# Mutating a minibinder against a GGDEF domain-containing protein

The target was a GGDEF domain-containing protein from Niveibacterium.

Target sequence: MSSIDILTKTGSRSALSAELDRALRSARSEAPGFALVLADVTNFKRFNTHNPAALGDIVLIRLAECLKAVMGTRGRVYRVHGGMFGVILRGAGEAEAIAICTEILRATHNRITPPQAVHCGHHLCSGPVTVGVACGFALASPEHNTETLMREADMNLYEAKTAATERTAMPQASRPAE

Starting minibinder: MVEIYGVKMSDKEYERFDNEFLEVLFAIADGKKPKISKKSKKILREIVKKAQKEGGKALKSSLFKLILHAAKAVFKL

Predicted structure:
């Protein structure tokens, strides 16, 4: 029941955690041989501030569909929280993780921002808010548990998101869990 | 102002660099010769240089690994 995200029809965070735990246990005596890849919507907070909730849901559904298409039969897509999704890439090292990130970035490039109403108030028109995708990954190692592997992938994703979304000097509330 | 590993860019410079960086990654994936402007190529070189000078955690990040993957194709490292 809690294993499925209803909106996107992907695995839940708890389903991802359970699968990571299984993957780490089954590889305990050797190098685990898999990567955790996280993808997150850039600029999503700003998008949701400027748009109805239904448009934010469309962004998430579009991202999930792109991720499912990239993964095909290679594995399940999971929604971690907010605009963040994860995939487990088995039989994968650095080169394969780079390749999957490249395919995710290609599949989502200019593909997930829905049409938006232009709001003109007073003497200004607000233009559309464009969203994109950032990726981060971590290669599983014998020293990892589920929490440390997730944290490493999340830190790598956060670094990529920070680079992609820091367009101005204006500070924003830092909410990595979003 | 955007900053990656200490390399500072205006928002417009970053947008161009990011688009061209993605196009390099796509070209590599397709087995094609990457194309990148002189300005974005210089930015890519500076990012790699500064990340390597910083060392440690910077070199382990997946962002740097993607950047280095593009740089190897562009600079034929």
């Amino acid at each position: 029941m809690s294993s499925i995200d209803i909106l996107t029809k992907t695995g839940s965070r708890s389903a991802l955690s359970a699968e990571l735990d299984r993957a780490l246990r089954s590889a305990r005596s050797e190098a685990p041989g898999f990567a955790l890849v996280l993808a997150d919507v850039t600029n999503f907070k700003r998008f949701n501030t400027h748009n109805p909730a239904a448009l934010g849901d469309i962004v998430l559904i579009r991202l999930a569909e792109c991720l499912k298409a990239v993964m095909g039969t290679r594995g399940r897509v999971y929604r971690v929280h907010g605009g963040m999704f994860g995939v487990i890439l088995r039989g994968a090292g650095e080169a394969e993780a780079i390749a999957i990130c490249t395919e995710i970035l290609r599949a989502t490039h200019n593909r997930i921002t829905p049409p938006q109403a232009v709001h003109c108030g007073h003497h200004l028109c607000s233009g559309p808010v464009t969203v994109g995708v950032a990726c981060g990954f971590a290669l599983a190692s014998p020293e990892h548990n589920t929490e440390t592997l997730m944290r490493e992938a999340d830190m790598n994703l956060y670094e990529a998101k920070t680079a992609a979304t820091e367009r101005t000097a204006m500070p924003q509330a830092s909410r990595p869990a979003e | 102002m955007v900053e990656i590993y200490g390399v500072k860019m205006s928002d417009k410079e970053y947008e161009r660099f990011d688009n061209e960086f993605l196009e390099v990654l796509f070209a590599i994936a397709d087995g094609k010769k990457p194309k990148i402007s002189k300005k974005s190529k210089k930015i890519l070189r500076e990012i790699v240089k500064k990340a390597q000078k910083e060392g440690g955690k910077a070199l382990k990040s997946s962002l740097f690994k993607l950047i280095l993957h593009a740089a190897k194709a562009v600079f034929k490292l």

All structures and changes in binding described here were computed, not measured.

## Variant 1

The binder's first helix received Asp11→Glu and Phe26→Val. Asp11 had grazed the target's Glu166, while Phe26 had rested against a target helix at Thr102, Leu105 and Arg106, also making a backbone hydrogen bond to Arg106.

The pair was computed to be strongly unfavorable. Val26 retained only packing against Arg106, and Glu11 brushed the target's Arg167. Valine probably could not cover the surface that the ring had spanned.

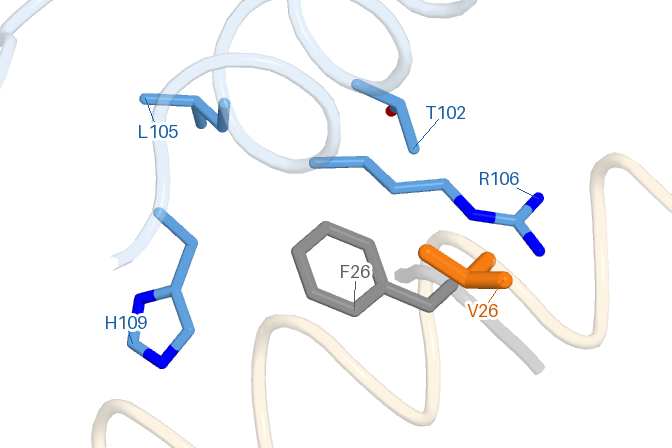
Phe26→Val near the target's Thr102, Leu105, Arg106 and His109, with the old side chain gray, the new one orange and target residues blue. Each close-up shows one of several predicted models, with close polar atoms joined by dashes; the text goes by what most predictions agree on, which may be fewer bonds.

## Variant 2

Phe26→Ile changed the same ring, alongside His69→Phe in the binder's third helix, where histidine had leaned on the target's Ile98.

These mutations were expected to hurt badly. Phe69 still met Ile98, but Ile26 lay against the target's Arg106 and His109, giving up Thr102 and Leu105. Hydrophobicity alone seemed insufficient at position 26.

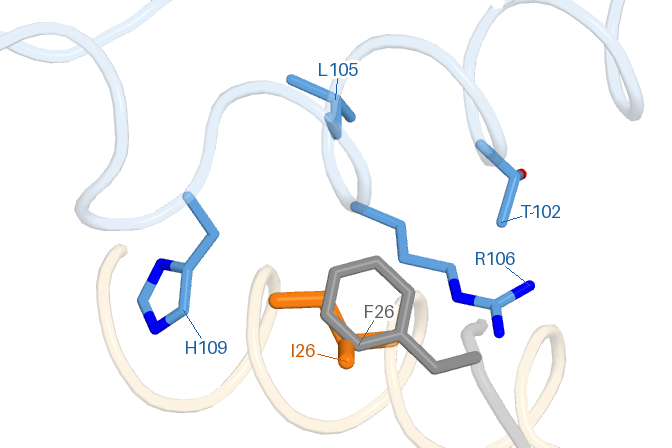
Phe26→Ile beside the target's Thr102, Leu105, Arg106 and His109.

## Variant 3

Val2→Ala shortened a first-strand residue that touched the target's Glu166. Ser62→His replaced a third-helix serine that sat against the target's Gly136, Phe137 and Asn156 and hydrogen-bonded to the Phe137 backbone.

The computed effect was very unfavorable, and no reliable binding pose emerged. Histidine may have been too bulky for a site so close to the target's backbone.

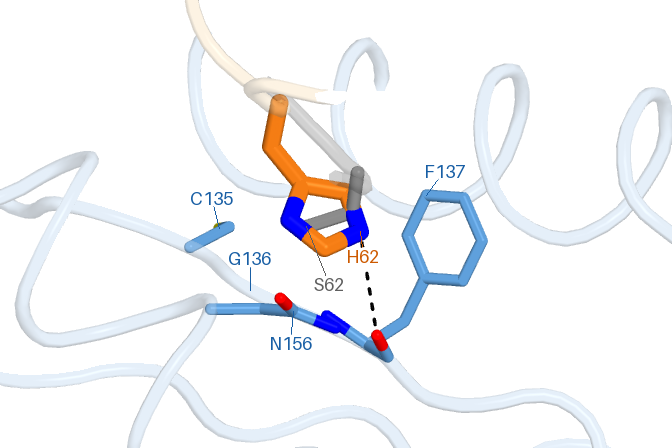
Ser62→His with the target's Cys135, Gly136, Phe137 and Asn156.

## Variant 4

Val2→Gln revisited the contact with the target's Glu166, while Asp30→Tyr altered the first-helix residue that formed a salt bridge with the target's Arg106.

Together they were expected to hurt considerably. The binder could not be placed with confidence. Tyrosine lacks the charge for that bridge, a plausible cost, though glutamine may have contributed.

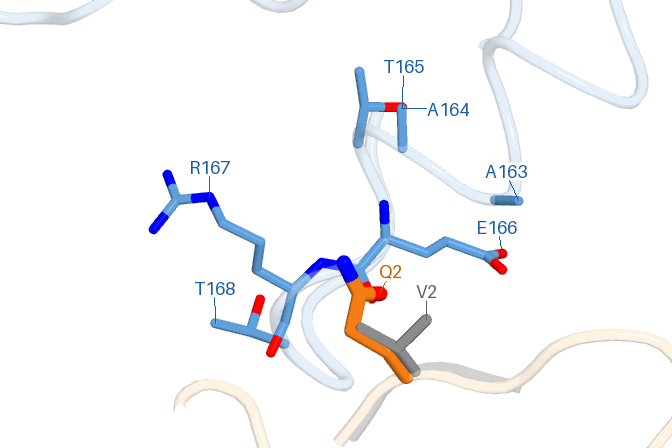
Val2→Gln, with the variant overlaid on the earlier design's pose, near target residues Ala163 through Thr168.

## Variant 5

Ile4→Leu, at a strand position touching the target's Ala163, accompanied Phe26→Leu over the target's Thr102, Leu105 and Arg106.

This combination was computed to be highly unfavorable. Leu4 kept its partner, although the binder's Tyr14 lost its packing on Ala163. Leu26 met only Arg106 and His109, suggesting the same shortcoming as isoleucine.

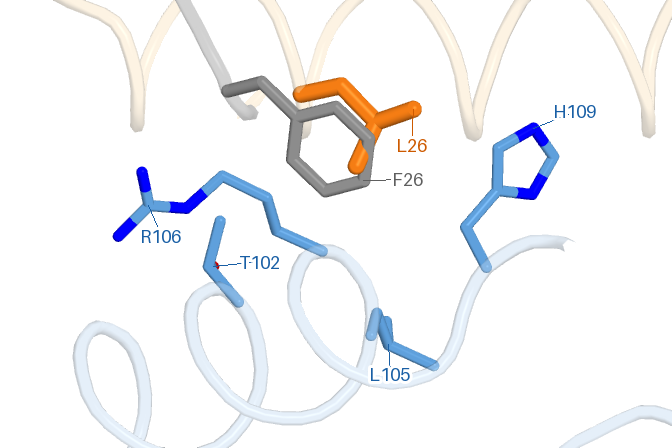
Phe26→Leu near the target's Thr102, Leu105, Arg106 and His109.

## Variant 6

Met1→Glu changed the binder's first residue, which skimmed the target's Glu166 and Arg167. Leu66→Thr changed a third-helix residue nestled against the target's Ile98 and Cys101.

The expected effect was roughly neutral, and the incumbent stayed. Glu1 found no stable partner, Thr66 only brushed the target's Ile98 and Phe137, and the binder's Ser62 lost its packing on Gly136. The contacts did not explain why these losses cost so little.

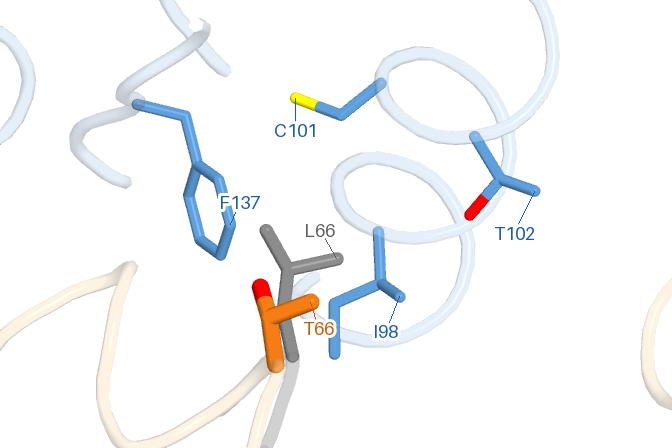
Leu66→Thr among the target's Ile98, Cys101, Thr102 and Phe137.

## Variant 7

The first helix took Leu22→Gln and Asp30→Glu. Leucine had packed against the target's Leu105, and aspartate had paired with its Arg106.

The variant was computed to be unfavorable. Glu30 preserved the salt bridge, but Gln22 merely grazed the target's His109, and the binder's Ile4, Tyr14 and Phe26 each lost a contact. Putting a polar group at a hydrophobic contact seemed the likelier cause.

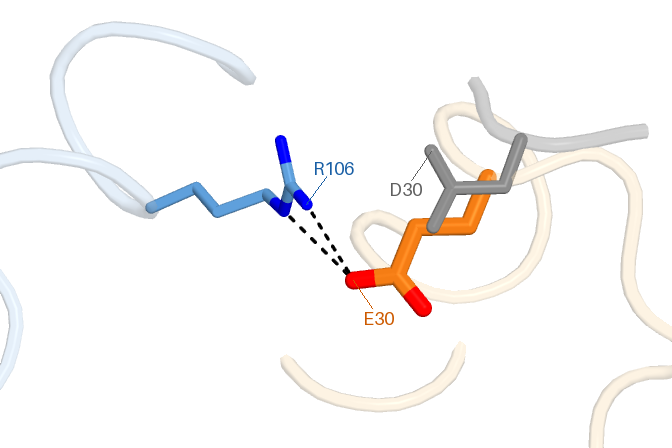
Asp30→Glu next to the target's Arg106.

## Variant 8

Ile4→Lys placed a charge where isoleucine had met the target's Ala163, and Phe26→Leu again replaced the ring on the target's helix.

A large unfavorable change was computed. Lys4 still reached Ala163, but Leu26 held only Arg106, and the binder's Tyr14 slipped off the target's Ala164. Every aliphatic replacement for Phe26 had lost Thr102 and Leu105, implicating the missing ring, although none was tested alone.

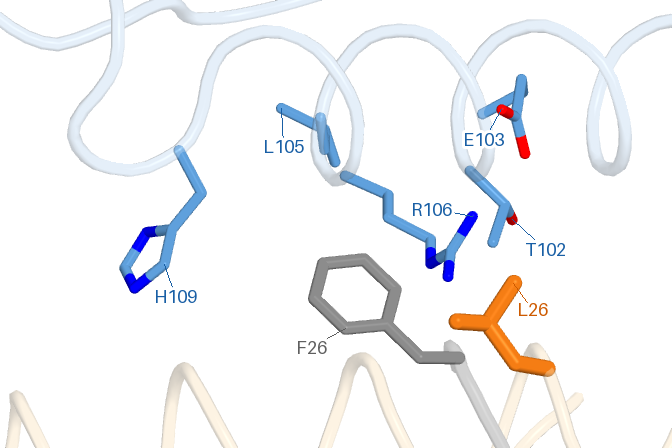
Phe26→Leu with the target's Thr102, Glu103, Leu105, Arg106 and His109.

## Variant 9

Asp11→Trp enlarged a residue in light contact with the target's Glu166, and His69→Gln replaced the ring against the target's Ile98.

The two were expected to hurt severely. With no trustworthy pose, the cause remained unclear, though tryptophan might have crowded the edge of the interface.

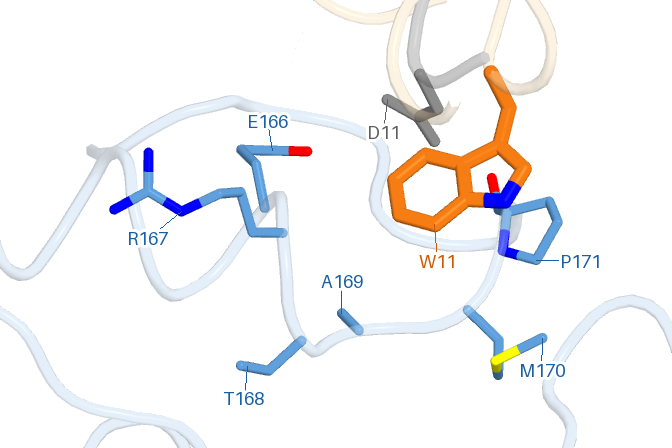
Asp11→Trp near target residues Glu166 through Pro171.

## Variant 10

Ala29→Lys lengthened a first-helix residue that skimmed the target's Thr102, Glu103 and Arg106. Lys65→Gln neutralized a third-helix residue that lay against the target's Phe137 and Glu94, forming a salt bridge with the latter.

The outcome was computed to be strongly unfavorable, leaving the pose uncertain. Losing the charge opposite Glu94 was a reasonable suspect, but the two mutations could not be separated.

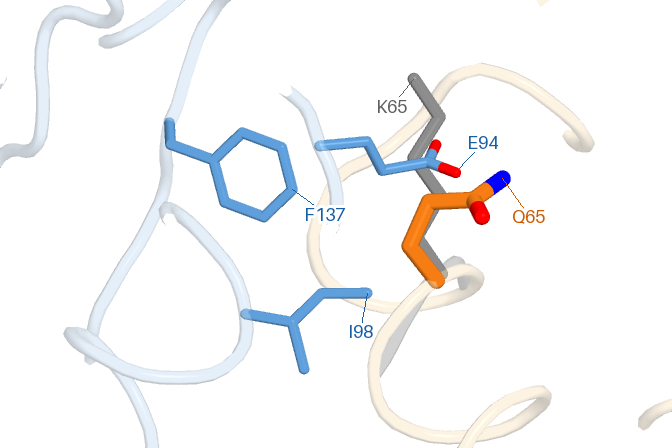
Lys65→Gln beside the target's Glu94, Ile98 and Phe137.

## Variant 11

Tyr14→Arg and Leu66→Lys introduced two positive charges. The first-helix tyrosine had covered the target's Ala163 and Ala164, and the leucine its Ile98 and Cys101.

This pair was expected to hurt greatly. Arg14 only grazed Ala163 and Glu166. Lys66 kept Ile98 and hydrogen-bonded to the target's Cys135 backbone, but the binder's Ile4, Phe26 and Ser62 each shed a contact. Since threonine had been tolerated at position 66, charge on these nonpolar surfaces, or losing Tyr14, probably mattered more than losing leucine.

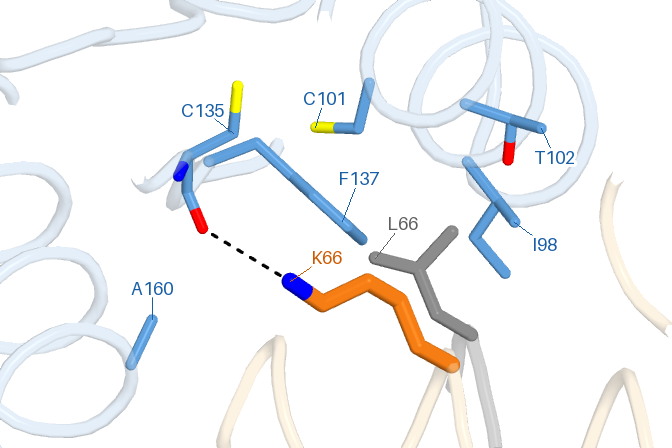
Leu66→Lys near the target's Ile98, Cys101, Cys135 and Phe137.

## Variant 12

Asp18→Tyr in the first helix came with Ala73→Gly in the third. Neither original residue had consistently touched the target.

The pair was computed to be favorable and was carried forward in a new incumbent. Tyr18 lightly touched the target's Leu105 and Val133, the binder's Leu22 gained packing against His109, and Gly73 made no steady contact. A ring may have suited this hydrophobic patch better than a carboxylate, although glycine's share was unknown.

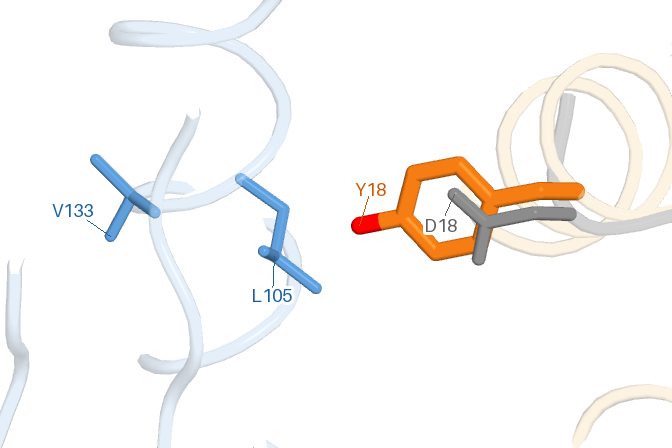
Asp18→Tyr with the target's Leu105 and Val133.

## Variant 13

Ala29→Arg and His69→Thr were added to the new incumbent. Ala29 had brushed the target's Thr102 and Arg106, and His69 had rested on its Ile98.

These mutations were expected to help, and both joined the incumbent. Arg29 lay against the target's Ala99 and formed a salt bridge with Glu103, while Thr69 only skimmed Ile98. The pose also shifted. The binder's Glu3 and Tyr5 gained backbone-to-backbone hydrogen bonds with the target's Thr165 and Ala163, respectively, while Tyr5 left Glu159 and Leu22 left His109.

The salt bridge and strand pairing could both explain the gain. Lysine at position 29 had fared poorly in variant 10, but in a different background and alongside Lys65→Gln.

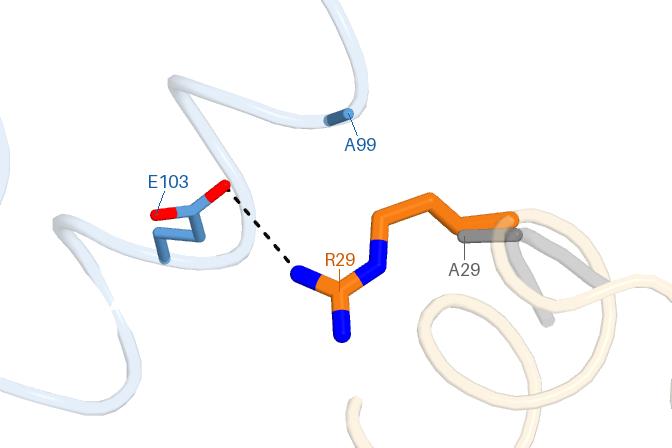
Ala29→Arg, with the old binder overlaid on the new pose, near the target's Ala99 and Glu103.

## Variant 14

Met1→Gln changed a residue whose backbone now hydrogen-bonded to that of the target's Arg167. Ser62→Ala trimmed the serine that sat against the target's Gly136 and Phe137 and bonded to the Phe137 backbone.

The result was computed to be very unfavorable, with no dependable pose. Glutamine could in principle keep a backbone bond, so the missing serine hydroxyl seemed the likelier cause. Histidine's earlier result also fitted a need for a small hydrogen-bonding residue.

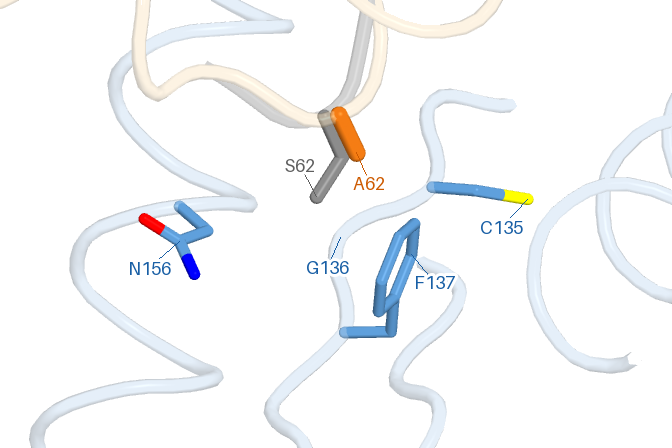
Ser62→Ala beside the target's Cys135, Gly136, Phe137 and Asn156.

## Variant 15

Tyr18→Phe and Leu25→Ile altered two first-helix residues, which in the incumbent packed against the target's His109 and Thr102, respectively.

They were expected to hurt substantially. Both contacts survived, Phe18 added the target's Leu105, and the binder's Leu22 gained Thr102, while Arg29 lost its packing on Ala99. These small changes did not account for so large a penalty.

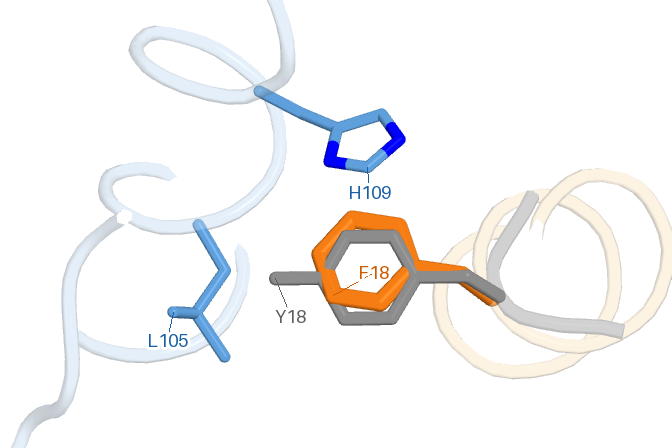
Tyr18→Phe near the target's Leu105 and His109.

## What this target wants from a binder

The best design was variant 13, carrying Asp18→Tyr, Ala29→Arg, His69→Thr and Ala73→Gly. It was computed to be far more favorable than the start, with a confidently predicted interface.

Final sequence: MVEIYGVKMSDKEYERFYNEFLEVLFAIRDGKKPKISKKSKKILREIVKKAQKEGGKALKSSLFKLILTAAKGVFKL

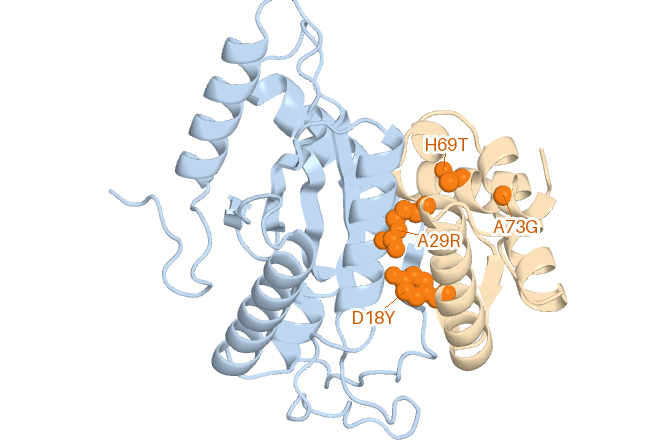
The whole final complex, with the target pale blue, the binder pale orange and side chains that differ from the start as orange spheres.

Along the binder's first helix, the predictions favored tyrosine at 18 against the target's His109, leucines at 22 and 25 over Leu105 and Thr102, and phenylalanine at 26 spanning Thr102, Glu103 and Arg106. Polar contacts flanked this patch, with the binder's Glu15 bonding to the target's His109 and Asn110, and its Arg29 pairing with Glu103.

In the third helix, they favored serine at 62 against the target's Phe137 backbone and lysine at 65 opposite Glu94. The binder's Leu66 covered Ile98 and Cys101, although threonine appeared tolerable. Binder residues 1, 3 and 5 paired through their backbones with the target's Arg167, Thr165 and Ala163.

Because mutations always came in pairs, individual preferences remained inferences. The predictions argued against aliphatic replacements for the binder's Phe26, histidine or alanine at 62, a polar residue at 22, positive charges at 14 and 66, and removing the charge at 30 or 65.